User: The target is a Nudix hydrolase domain-containing protein from Actinomycetes.

Target sequence: MHSSTSPRLRAGVRALVLDEQDRVLLCRFTFDKLDQGPIVVWATPGGGVEPGESMLDALRRELAEEIGLALPDDPPHVWHQEVVRQGHITGYDGVVNDIFLVRTASFTPRGAMTDEELAEEHISGFRWWTQQELTEYRGGDLFAPRALPAMLTTLLAQGPPATPTPTGL

Starting binder: MRTKEEIIEEVEDAVEDDPDLQELWEELEENGQNPYRRILAILYYSYRDGLDSKEIDEELDILDQ

Here is the predicted structure of the unmutated complex.
Amino acid sequence: MHSSTSPRLRAGVRALVLDEQDRVLLCRFTFDKLDQGPIVVWATPGGGVEPGESMLDALRRELAEEIGLALPDDPPHVWHQEVVRQGHITGYDGVVNDIFLVRTASFTPRGAMTDEELAEEHISGFRWWTQQELTEYRGGDLFAPRALPAMLTTLLAQGPPATPTPTGL
Amino acid sequence: MRTKEEIIEEVEDAVEDDPDLQELWEELEENGQNPYRRILAILYYSYRDGLDSKEIDEELDILDQ
């Protein structure tokens, strides 16, 4: 049965952006306008790797587009997400997302994307979260990855791992 | 474009395979929130640059039919 193929996964890159106080910058993704109220997901900035791009080229492009952050050095690769699911992406069997640790001074996010372009991607805003806010959060919004608060606590305590840590959804 | 039945099956299959999504499903039901819609949003976010952003809005509408 050598003709069976490995899953074809669409590559994405994301940044875990920390300021000098270890606050993390998350994008607010909102799916709403329906009678059942908004769905909010707080997630790391990033996006898909385009044909001909390296992961780090894609990361630099996405950070400039979404939050206006220039990335002068190669950041550590800290987390790895692989999701094999059929039927969501034409031509692919799932996704692989690689997450890099980016330390920076605090700033007000303002990238090359207009507010209209951000809204077309369902991005409704950005927020710096303290570690305490993340660990104490008990509201109805979701984090992506779902375990982000716990994984970030571990990352801050132990530093970047020798190999990227697997994440879930 | 997927049918409502196909979207439901995808969400249920994802939950069946993932204990963290099973826990989320239970929390959502306890809070009176629609588990299908919220788990679809998580699945969409995981794939986001592989889907047209308009596709998630269309699939959420299909779930509401």

Reply: Every structure and effect here is computed, not measured, and comes from comparing predicted interfaces.

User: The first variant has histidine in place of the binder's Asp49 and asparagine in place of Ile56. Asp49 lies against the target's Gly47 and Gly48, near acidic Glu62 and Glu121, while Ile56 rests on its Phe31 and His122. Would predicted binding suffer?

Reply: No, it would hold steady, so the starting design remains the baseline. His49 meets the target's Phe29, Asn56 only grazes His122, and the binder's Leu60 reaches Phe31. Relief of charge repulsion may offset the lost packing.

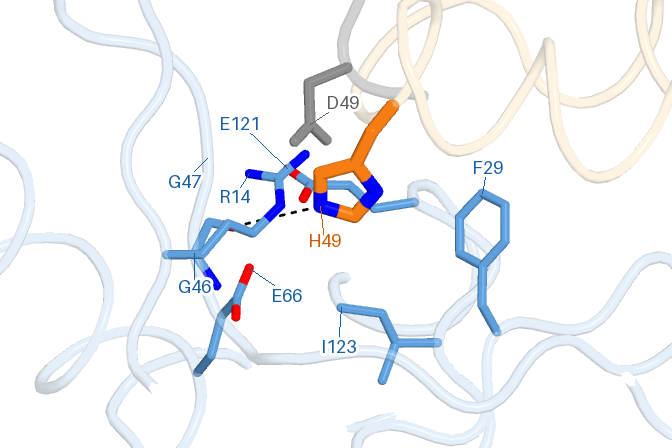
Histidine in place of Asp49 near the target's Phe29 and Glu121, with the old binder overlaid on the new pose, the old side chain gray, the new orange and target residues blue. Dashes in these pictures mark polar contacts in a single prediction; a bond that most other predictions lack is treated as absent in the text.

User: The binder's loop residue Ser53 hydrogen-bonds to the backbone of the target's Glu120. Judge the variant with asparagine there: does predicted binding drop?

Reply: No, it holds steady, and serine stays. Asn53 keeps that bond and leans on the target's His122, so either small polar side chain seems to serve.

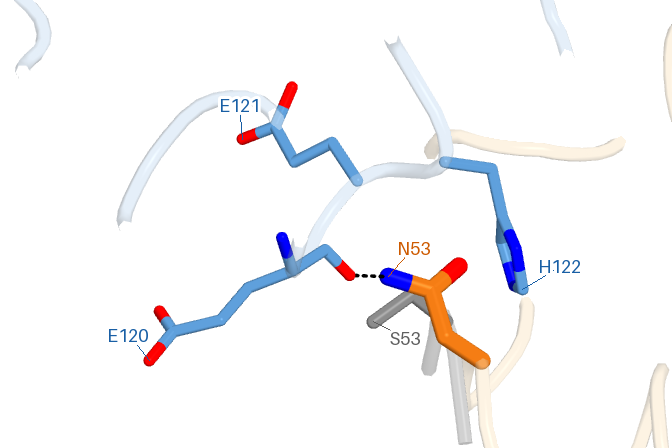
Asparagine in place of Ser53, with the target's Glu120, Glu121 and His122.

User: Arg38, in the binder's third helix, touches the target's Ile39. Is tyrosine in its place a predicted improvement or regression?

Reply: An improvement, and it becomes the baseline. Tyr38 covers both Ile39 and Leu142 of the target. An aromatic ring probably suits this hydrophobic patch better than a charged group.

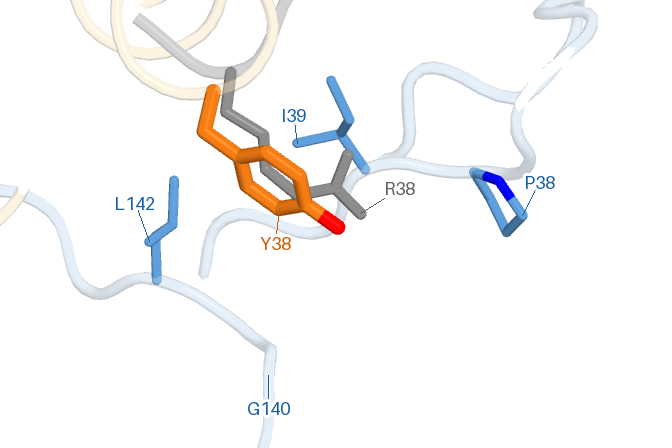
Tyrosine in place of Arg38, with the target's Ile39 and Leu142.

User: Asp57, in the binder's fourth helix, hydrogen-bonds to the target's His122. If leucine took its place, would predicted binding suffer?

Reply: No, it would actually improve, and the substitution is kept. Leu57 gives up the bond but nestles against the target's Phe31 and His122, likely a better match for those rings. The binder's Ser46 also gains hydrogen bonds to the target's Gln81 and Asn97.

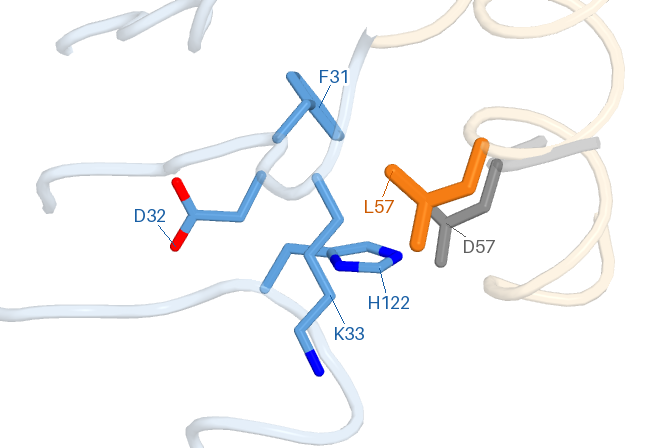
Leucine in place of Asp57, with the target's Phe31 and His122.

User: The binder's Ser53 now bonds to both Glu120 and His122 of the target. Judge glycine in its place: does predicted binding drop?

Reply: Yes, it drops, so serine stays. Gly53 keeps the backbone bond to His122 but loses Glu120. Serine and asparagine both make that link, which suggests it matters, though glycine may also loosen the loop.

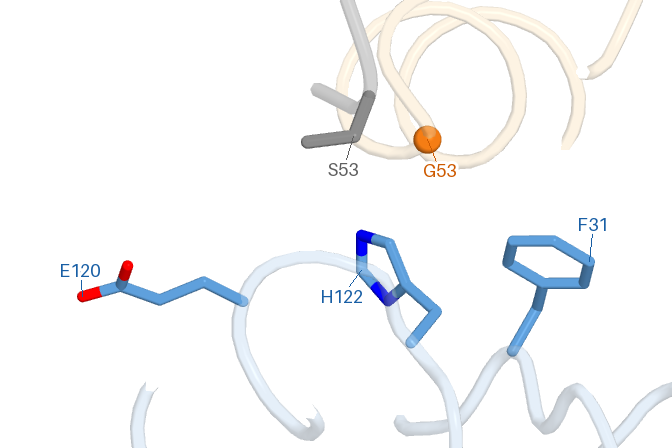
Glycine in place of Ser53, with the target's Glu120 and His122.

User: Next come histidine in place of the binder's Arg2, which bonds to the target's His88, and glutamate in place of second-helix Leu24, which lies on the target's Leu142 and Arg146. Is that a predicted improvement or regression?

Reply: A regression, so neither is kept. His2 hardly reaches His88, and Glu24 forms a salt bridge with Arg146 but leaves Leu142. The new charge pair apparently cannot repay the losses, though either substitution could be responsible.

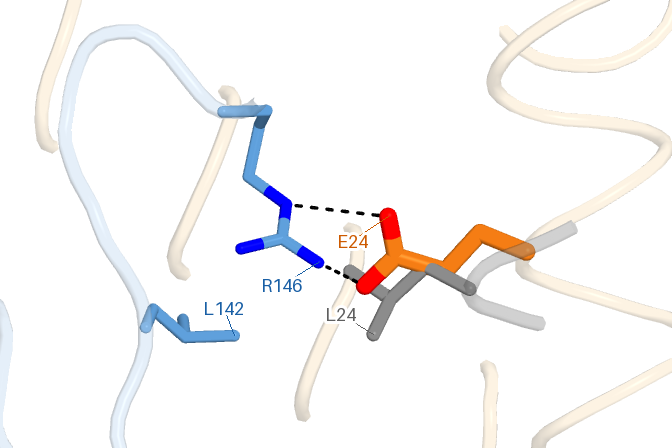
Glutamate in place of Leu24, with the target's Leu142 and Arg146.

User: Take tyrosine in place of the binder's Arg2, serine in place of Asn34 and arginine in place of Ala41. On the target, Arg2 bonds to His88, Asn34 bonds to Gln36, and Ala41 sits against Phe31 and Ile39. Would predicted binding suffer?

Reply: Yes, severely, and the variant is dropped. The prediction finds no reliable placement for the binder, so new contacts cannot be read. A long, charged arginine plausibly fits badly in alanine's hydrophobic niche, but that substitution is not isolated.

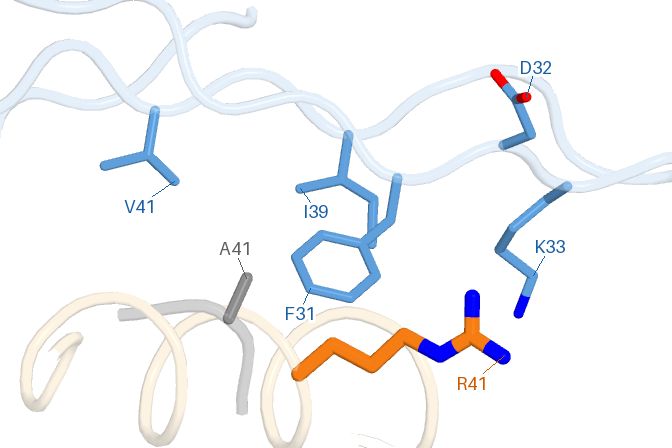
Arginine in place of Ala41, with the target's Phe31, Ile39 and Val41.

User: The binder's Leu57 rests on the target's Phe31 and His122. Judge the variant with glutamate there: does predicted binding drop?

Reply: Yes, it drops, and leucine stays. Glu57 touches the same rings, but other contacts fade, including the binder's Ala41 with Phe31. With aspartate also trailing leucine, this spot seems to prefer a nonpolar side chain to an acid.

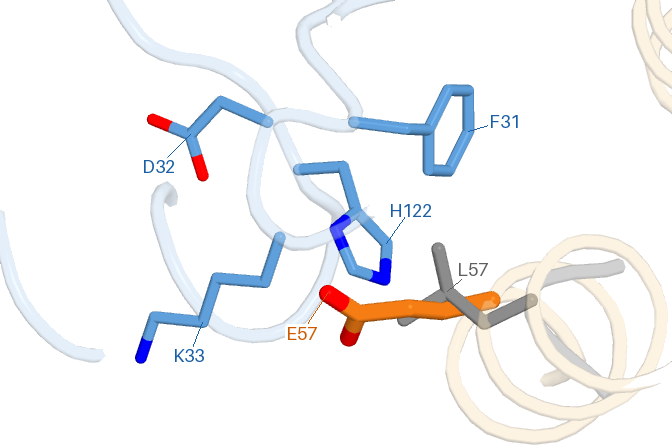
Glutamate in place of Leu57, with the target's Phe31 and His122.

User: Now aspartate in place of the binder's Arg2, glutamate in place of Ala41 and alanine in place of Tyr47. Arg2 meets the target's His88, Ala41 its Phe31 and Ile39, and Tyr47 its Val83, Arg85, Ile89 and Val95. Is this a predicted improvement or regression?

Reply: A large regression, with no trustworthy pose, so the baseline stands. Burying a charge at position 41 and stripping the hydrophobic bulk from position 47 are both plausible causes, and losing Arg2 may add to them.

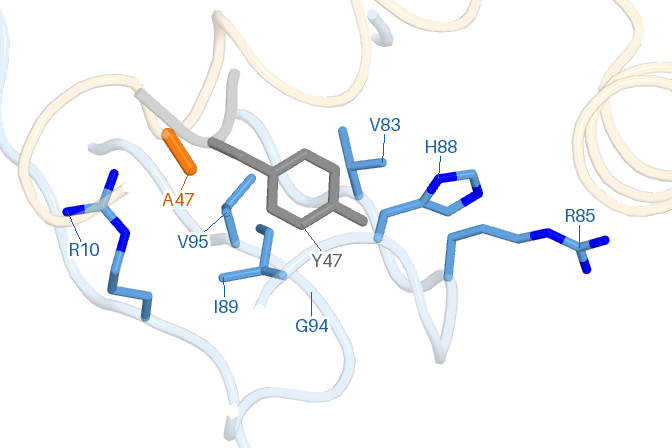
Alanine in place of Tyr47, with the target's Val83, Arg85, Ile89 and Val95.

User: Leu63, near the binder's end, only brushes the target's Gln36. If lysine replaced it, would predicted binding suffer?

Reply: Yes, it would, so leucine stays. Lys63 is just as peripheral, and its own contacts don't explain the result. Farther off, the binder's Ser53 loses its bond to the target's Glu120, hinting at a shifted pose.

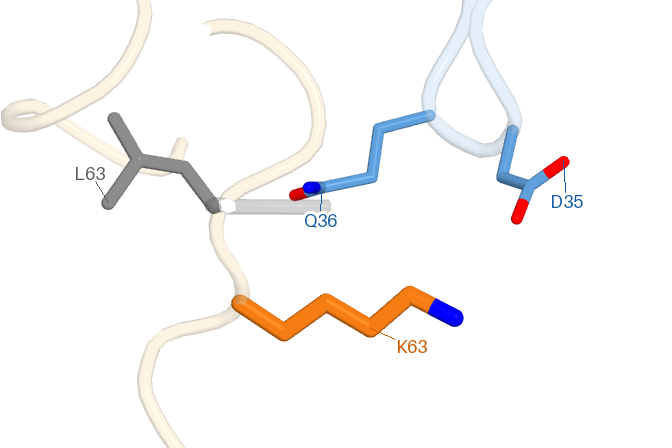
Lysine in place of Leu63, with the target's Asp35 and Gln36.

User: Judge phenylalanine in place of the binder's Asp18, which grazes the target's Leu169, together with valine in place of Leu60, which spans the target's Phe31, Leu34 and Ile39. Does predicted binding drop?

Reply: Yes, it drops, and both are discarded. Phe18 gains contact with Arg85 and Leu169 on the target, but Val60 retains only Leu34. Valine's shorter reach may be the cost, although the effects cannot be separated.

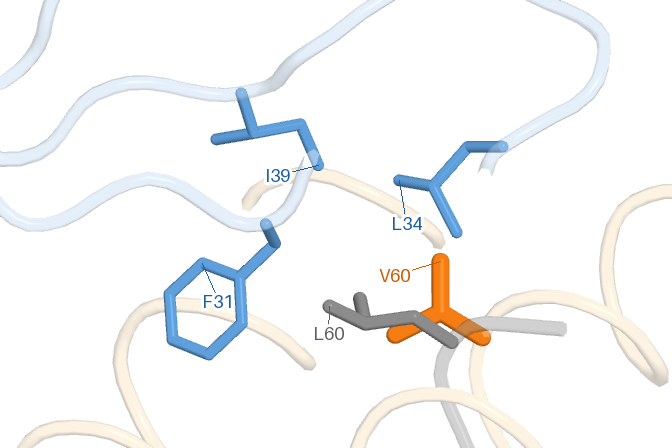
Valine in place of Leu60, with the target's Phe31, Leu34 and Ile39.

User: What about histidine alone in place of the binder's Leu60, on that same patch: a predicted improvement or regression?

Reply: A large regression, so leucine remains. Like valine, His60 touches the target's Leu34 but misses Phe31 and Ile39. The patch seems to need a nonpolar side chain with leucine's shape and reach.

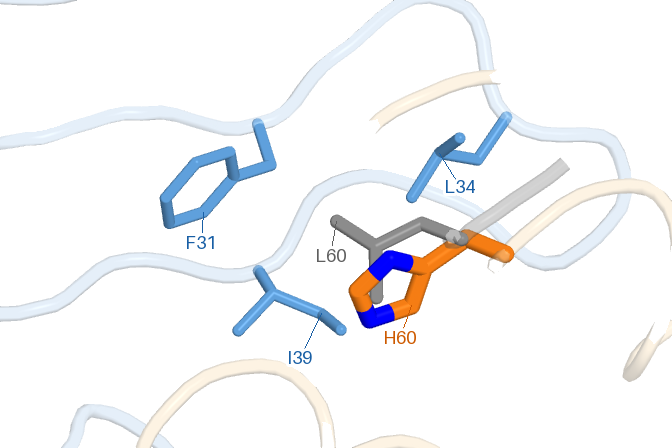
Histidine in place of Leu60, with the target's Phe31, Leu34 and Ile39.

User: Consider leucine in place of the binder's Tyr47 and lysine in place of Arg48. Tyr47 lies among the target's Val83, Ile89 and Val95 and bonds to its Arg85. Arg48 touches the target's Phe29 and pairs with Glu66, close to positive Arg14. Would predicted binding suffer?

Reply: No, it would actually improve, and both join the baseline. Leu47 contacts the target's Arg85, His88, Ile89 and Val95, while Lys48 keeps Phe29 but lacks the Glu66 salt bridge in this model. Leucine may fit the largely nonpolar pocket more comfortably, but neither substitution can be credited alone.

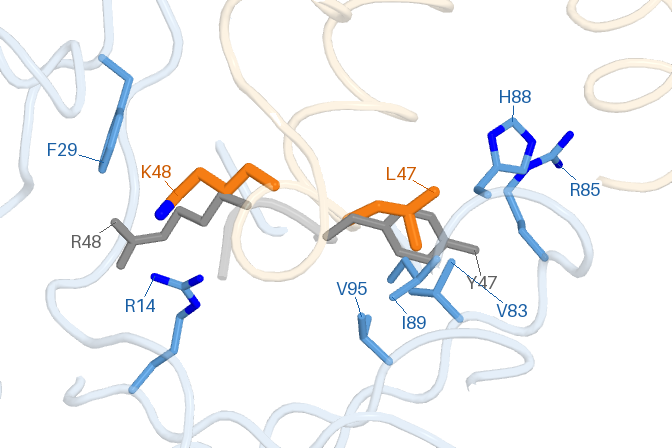
Leucine in place of Tyr47 and lysine in place of Arg48, with the target's Phe29, Arg85, Ile89 and Val95.

User: Judge tyrosine in place of the binder's Ala14 plus proline in place of Gly50. Ala14 just reaches the target's Arg85, and Gly50 skims its Arg10 and Ile89. Does predicted binding drop?

Reply: Yes, sharply, and neither is kept. Tyr14 bonds to the backbone of the target's Val84 and Pro50 presses on Arg10 and Ile89, but the binder's Asp49 loses its links to the target's Arg10 and Arg14. Proline may distort the end of the third helix.

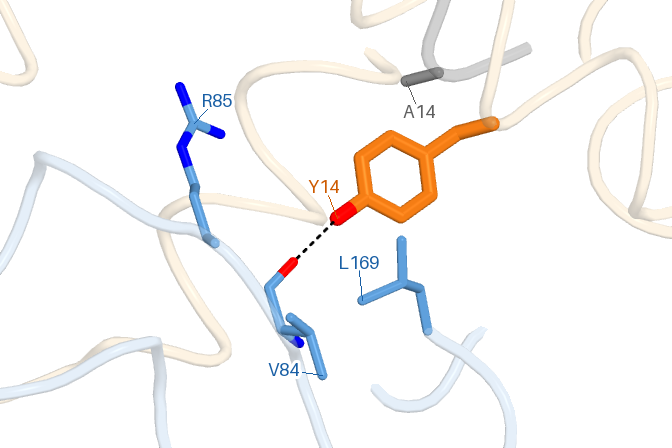
Tyrosine in place of Ala14, with the target's Val84 and Arg85.

User: And tyrosine alone in place of the binder's Ala14, beside the target's Arg85: a predicted improvement or regression?

Reply: A regression, though a milder one, and alanine stays. Tyr14 lies against Arg85 and bonds to the target's His88, so the contacts don't explain the decline. The comparison suggests that proline added damage of its own.

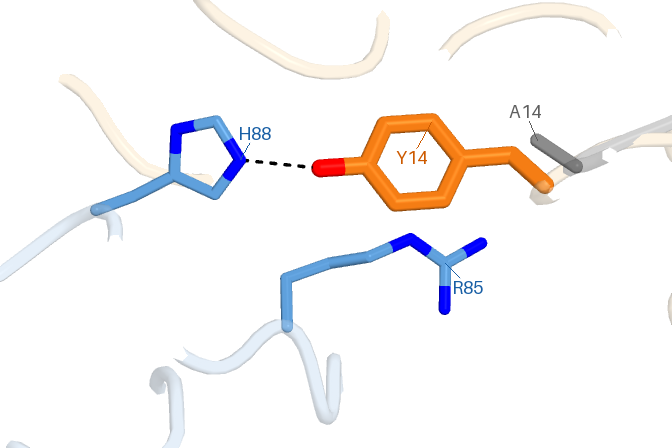
Tyrosine in place of Ala14, with the target's Arg85 and His88.

User: Next are phenylalanine in place of the binder's Glu10, alanine in place of Asp17 and glutamine in place of Asp61. Glu10 pairs with the target's Arg85 and bonds to His88, Asp17 has no lasting contact, and Asp61 sits near the target's Asp35. Would predicted binding suffer?

Reply: No, it would actually improve, and all three carry forward. Phe10 lies against Arg85 and His88, Ala17 still makes no consistent contact, and Gln61 touches the target's Leu34 and bonds to the backbone of Lys33. Aromatic packing and the removal of an acid-to-acid repulsion could each contribute.

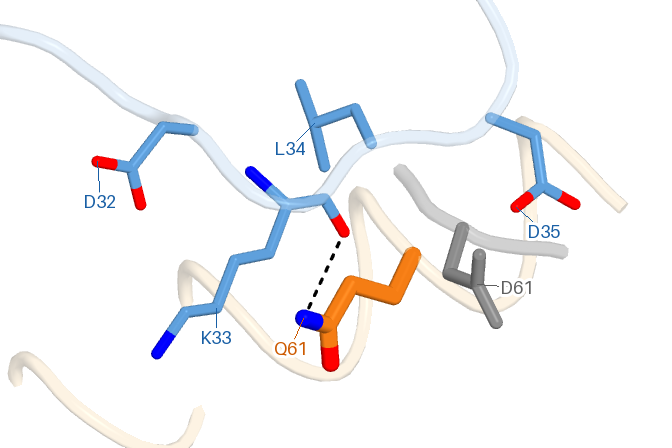
Glutamine in place of Asp61, with the target's Lys33, Leu34 and Asp35.

User: Judge proline alone in place of the binder's Gly50, which lightly touches the target's Arg10 and Ile89. Does predicted binding drop?

Reply: Yes, steeply, so glycine stays. Pro50 now only grazes the target's Glu121, and the binder's Arg2 lets go of the target's His88. Both proline variants fare badly, suggesting that this helix end cannot accommodate a rigid ring with no backbone hydrogen to donate.

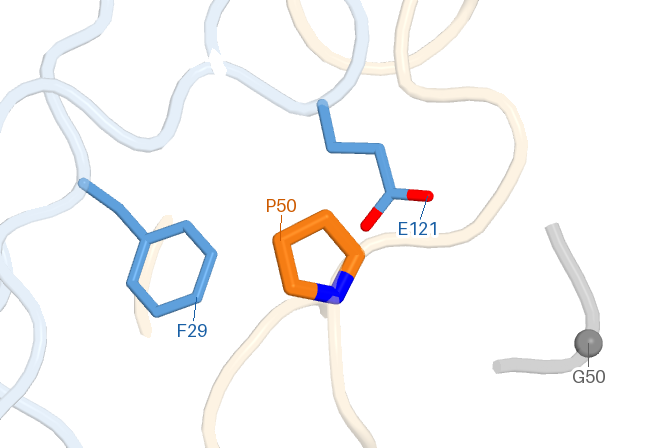
Proline in place of Gly50, with the old binder overlaid on the new pose and the target's Phe29 and Glu121 shown.

User: Tyr45, in the binder's third helix, contacts the target's Phe29, Val41, Ala43 and Ala144. Is alanine in its place a predicted improvement or regression?

Reply: An improvement, and it becomes the baseline. Ala45 keeps Phe29 and Val41, and its backbone bonds to the target's Arg14. The binder's Ile42 now reaches Val41 and its Tyr44 reaches Phe29, so removing bulk probably lets the helix settle closer.

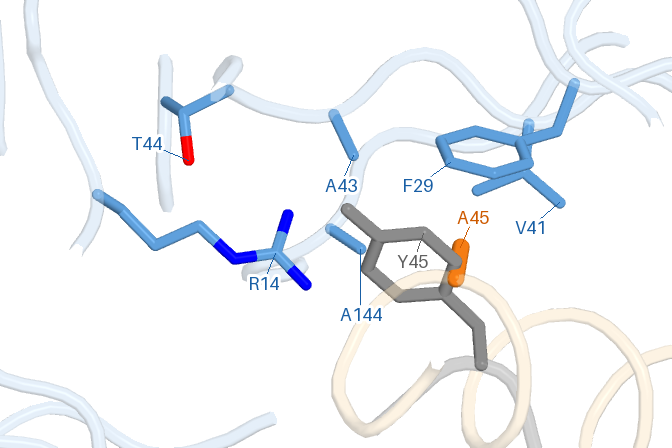
Alanine in place of Tyr45, with the target's Arg14, Phe29, Val41 and Ala144.

User: The binder's Asp64 hydrogen-bonds to the backbone of the target's Asp35 and Gln36. If glutamate took its place, would predicted binding suffer?

Reply: No, it would hold steady, and aspartate stays. Glu64 preserves those bonds and adds contact with the target's Leu34, but its charge lies near Asp35, which may cancel the gain.

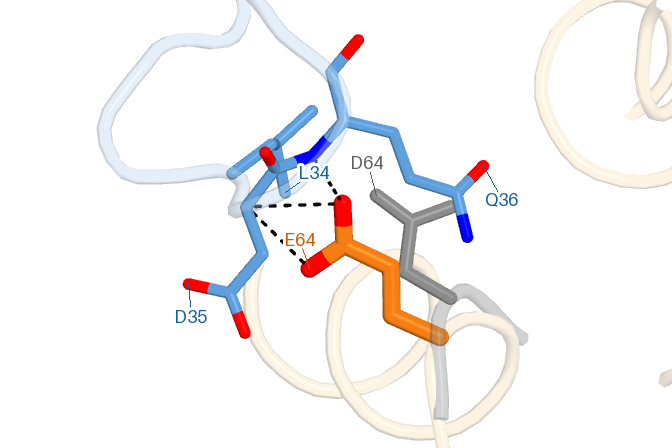
Glutamate in place of Asp64, with the target's Leu34, Asp35 and Gln36.

User: Which design is best overall, and what does this target want?

Reply: The best is the baseline that took alanine in place of Tyr45. It also carries Phe10, Ala17, Tyr38, Leu47, Lys48, Leu57 and Gln61, and is predicted to bind far better than the start, with a confidently modelled interface.

Final binder: MRTKEEIIEFVEDAVEADPDLQELWEELEENGQNPYRYILAILYASLKDGLDSKEILEELQILDQ

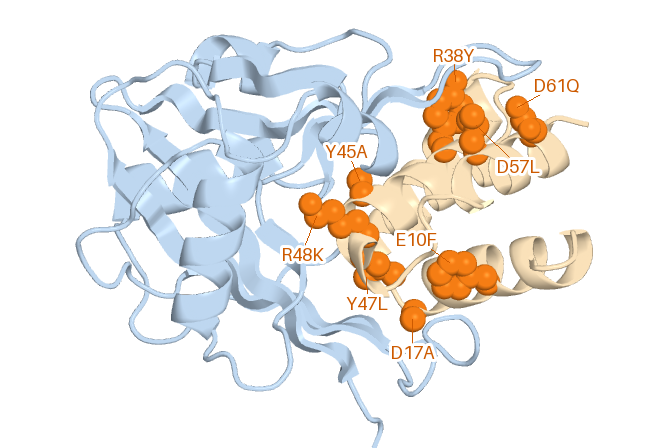
The whole final complex, with the target pale blue, the binder pale orange and side chains that differ from the start as orange spheres.

The predictions favor a largely hydrophobic face on the binder's third and fourth helices. Tyrosine at 38 covers the target's Ile39 and Leu142, leucines at 57 and 60 cover its Phe31 and Leu34, and small alanines at 41 and 45 sit close to its Phe31 and Phe29, respectively. Leucine at 47, against the target's Val83 and Val95, and phenylalanine at 10, against its Arg85 and His88, also fit, though each arrives with other substitutions.

Around that face, the models support serine or asparagine at binder position 53 for the target's Glu120 backbone, lysine at 48 near its Glu66 and Glu121, neutral glutamine at 61, and either acid at 64.

They disfavor proline at 50, glycine at 53, acids at 57, histidine at 60, lysine at 63 and tyrosine at 14 or 45. Charges at 41, glutamate at 24, alanine at 47 and valine at 60 are also suspect, on evidence from combined substitutions only.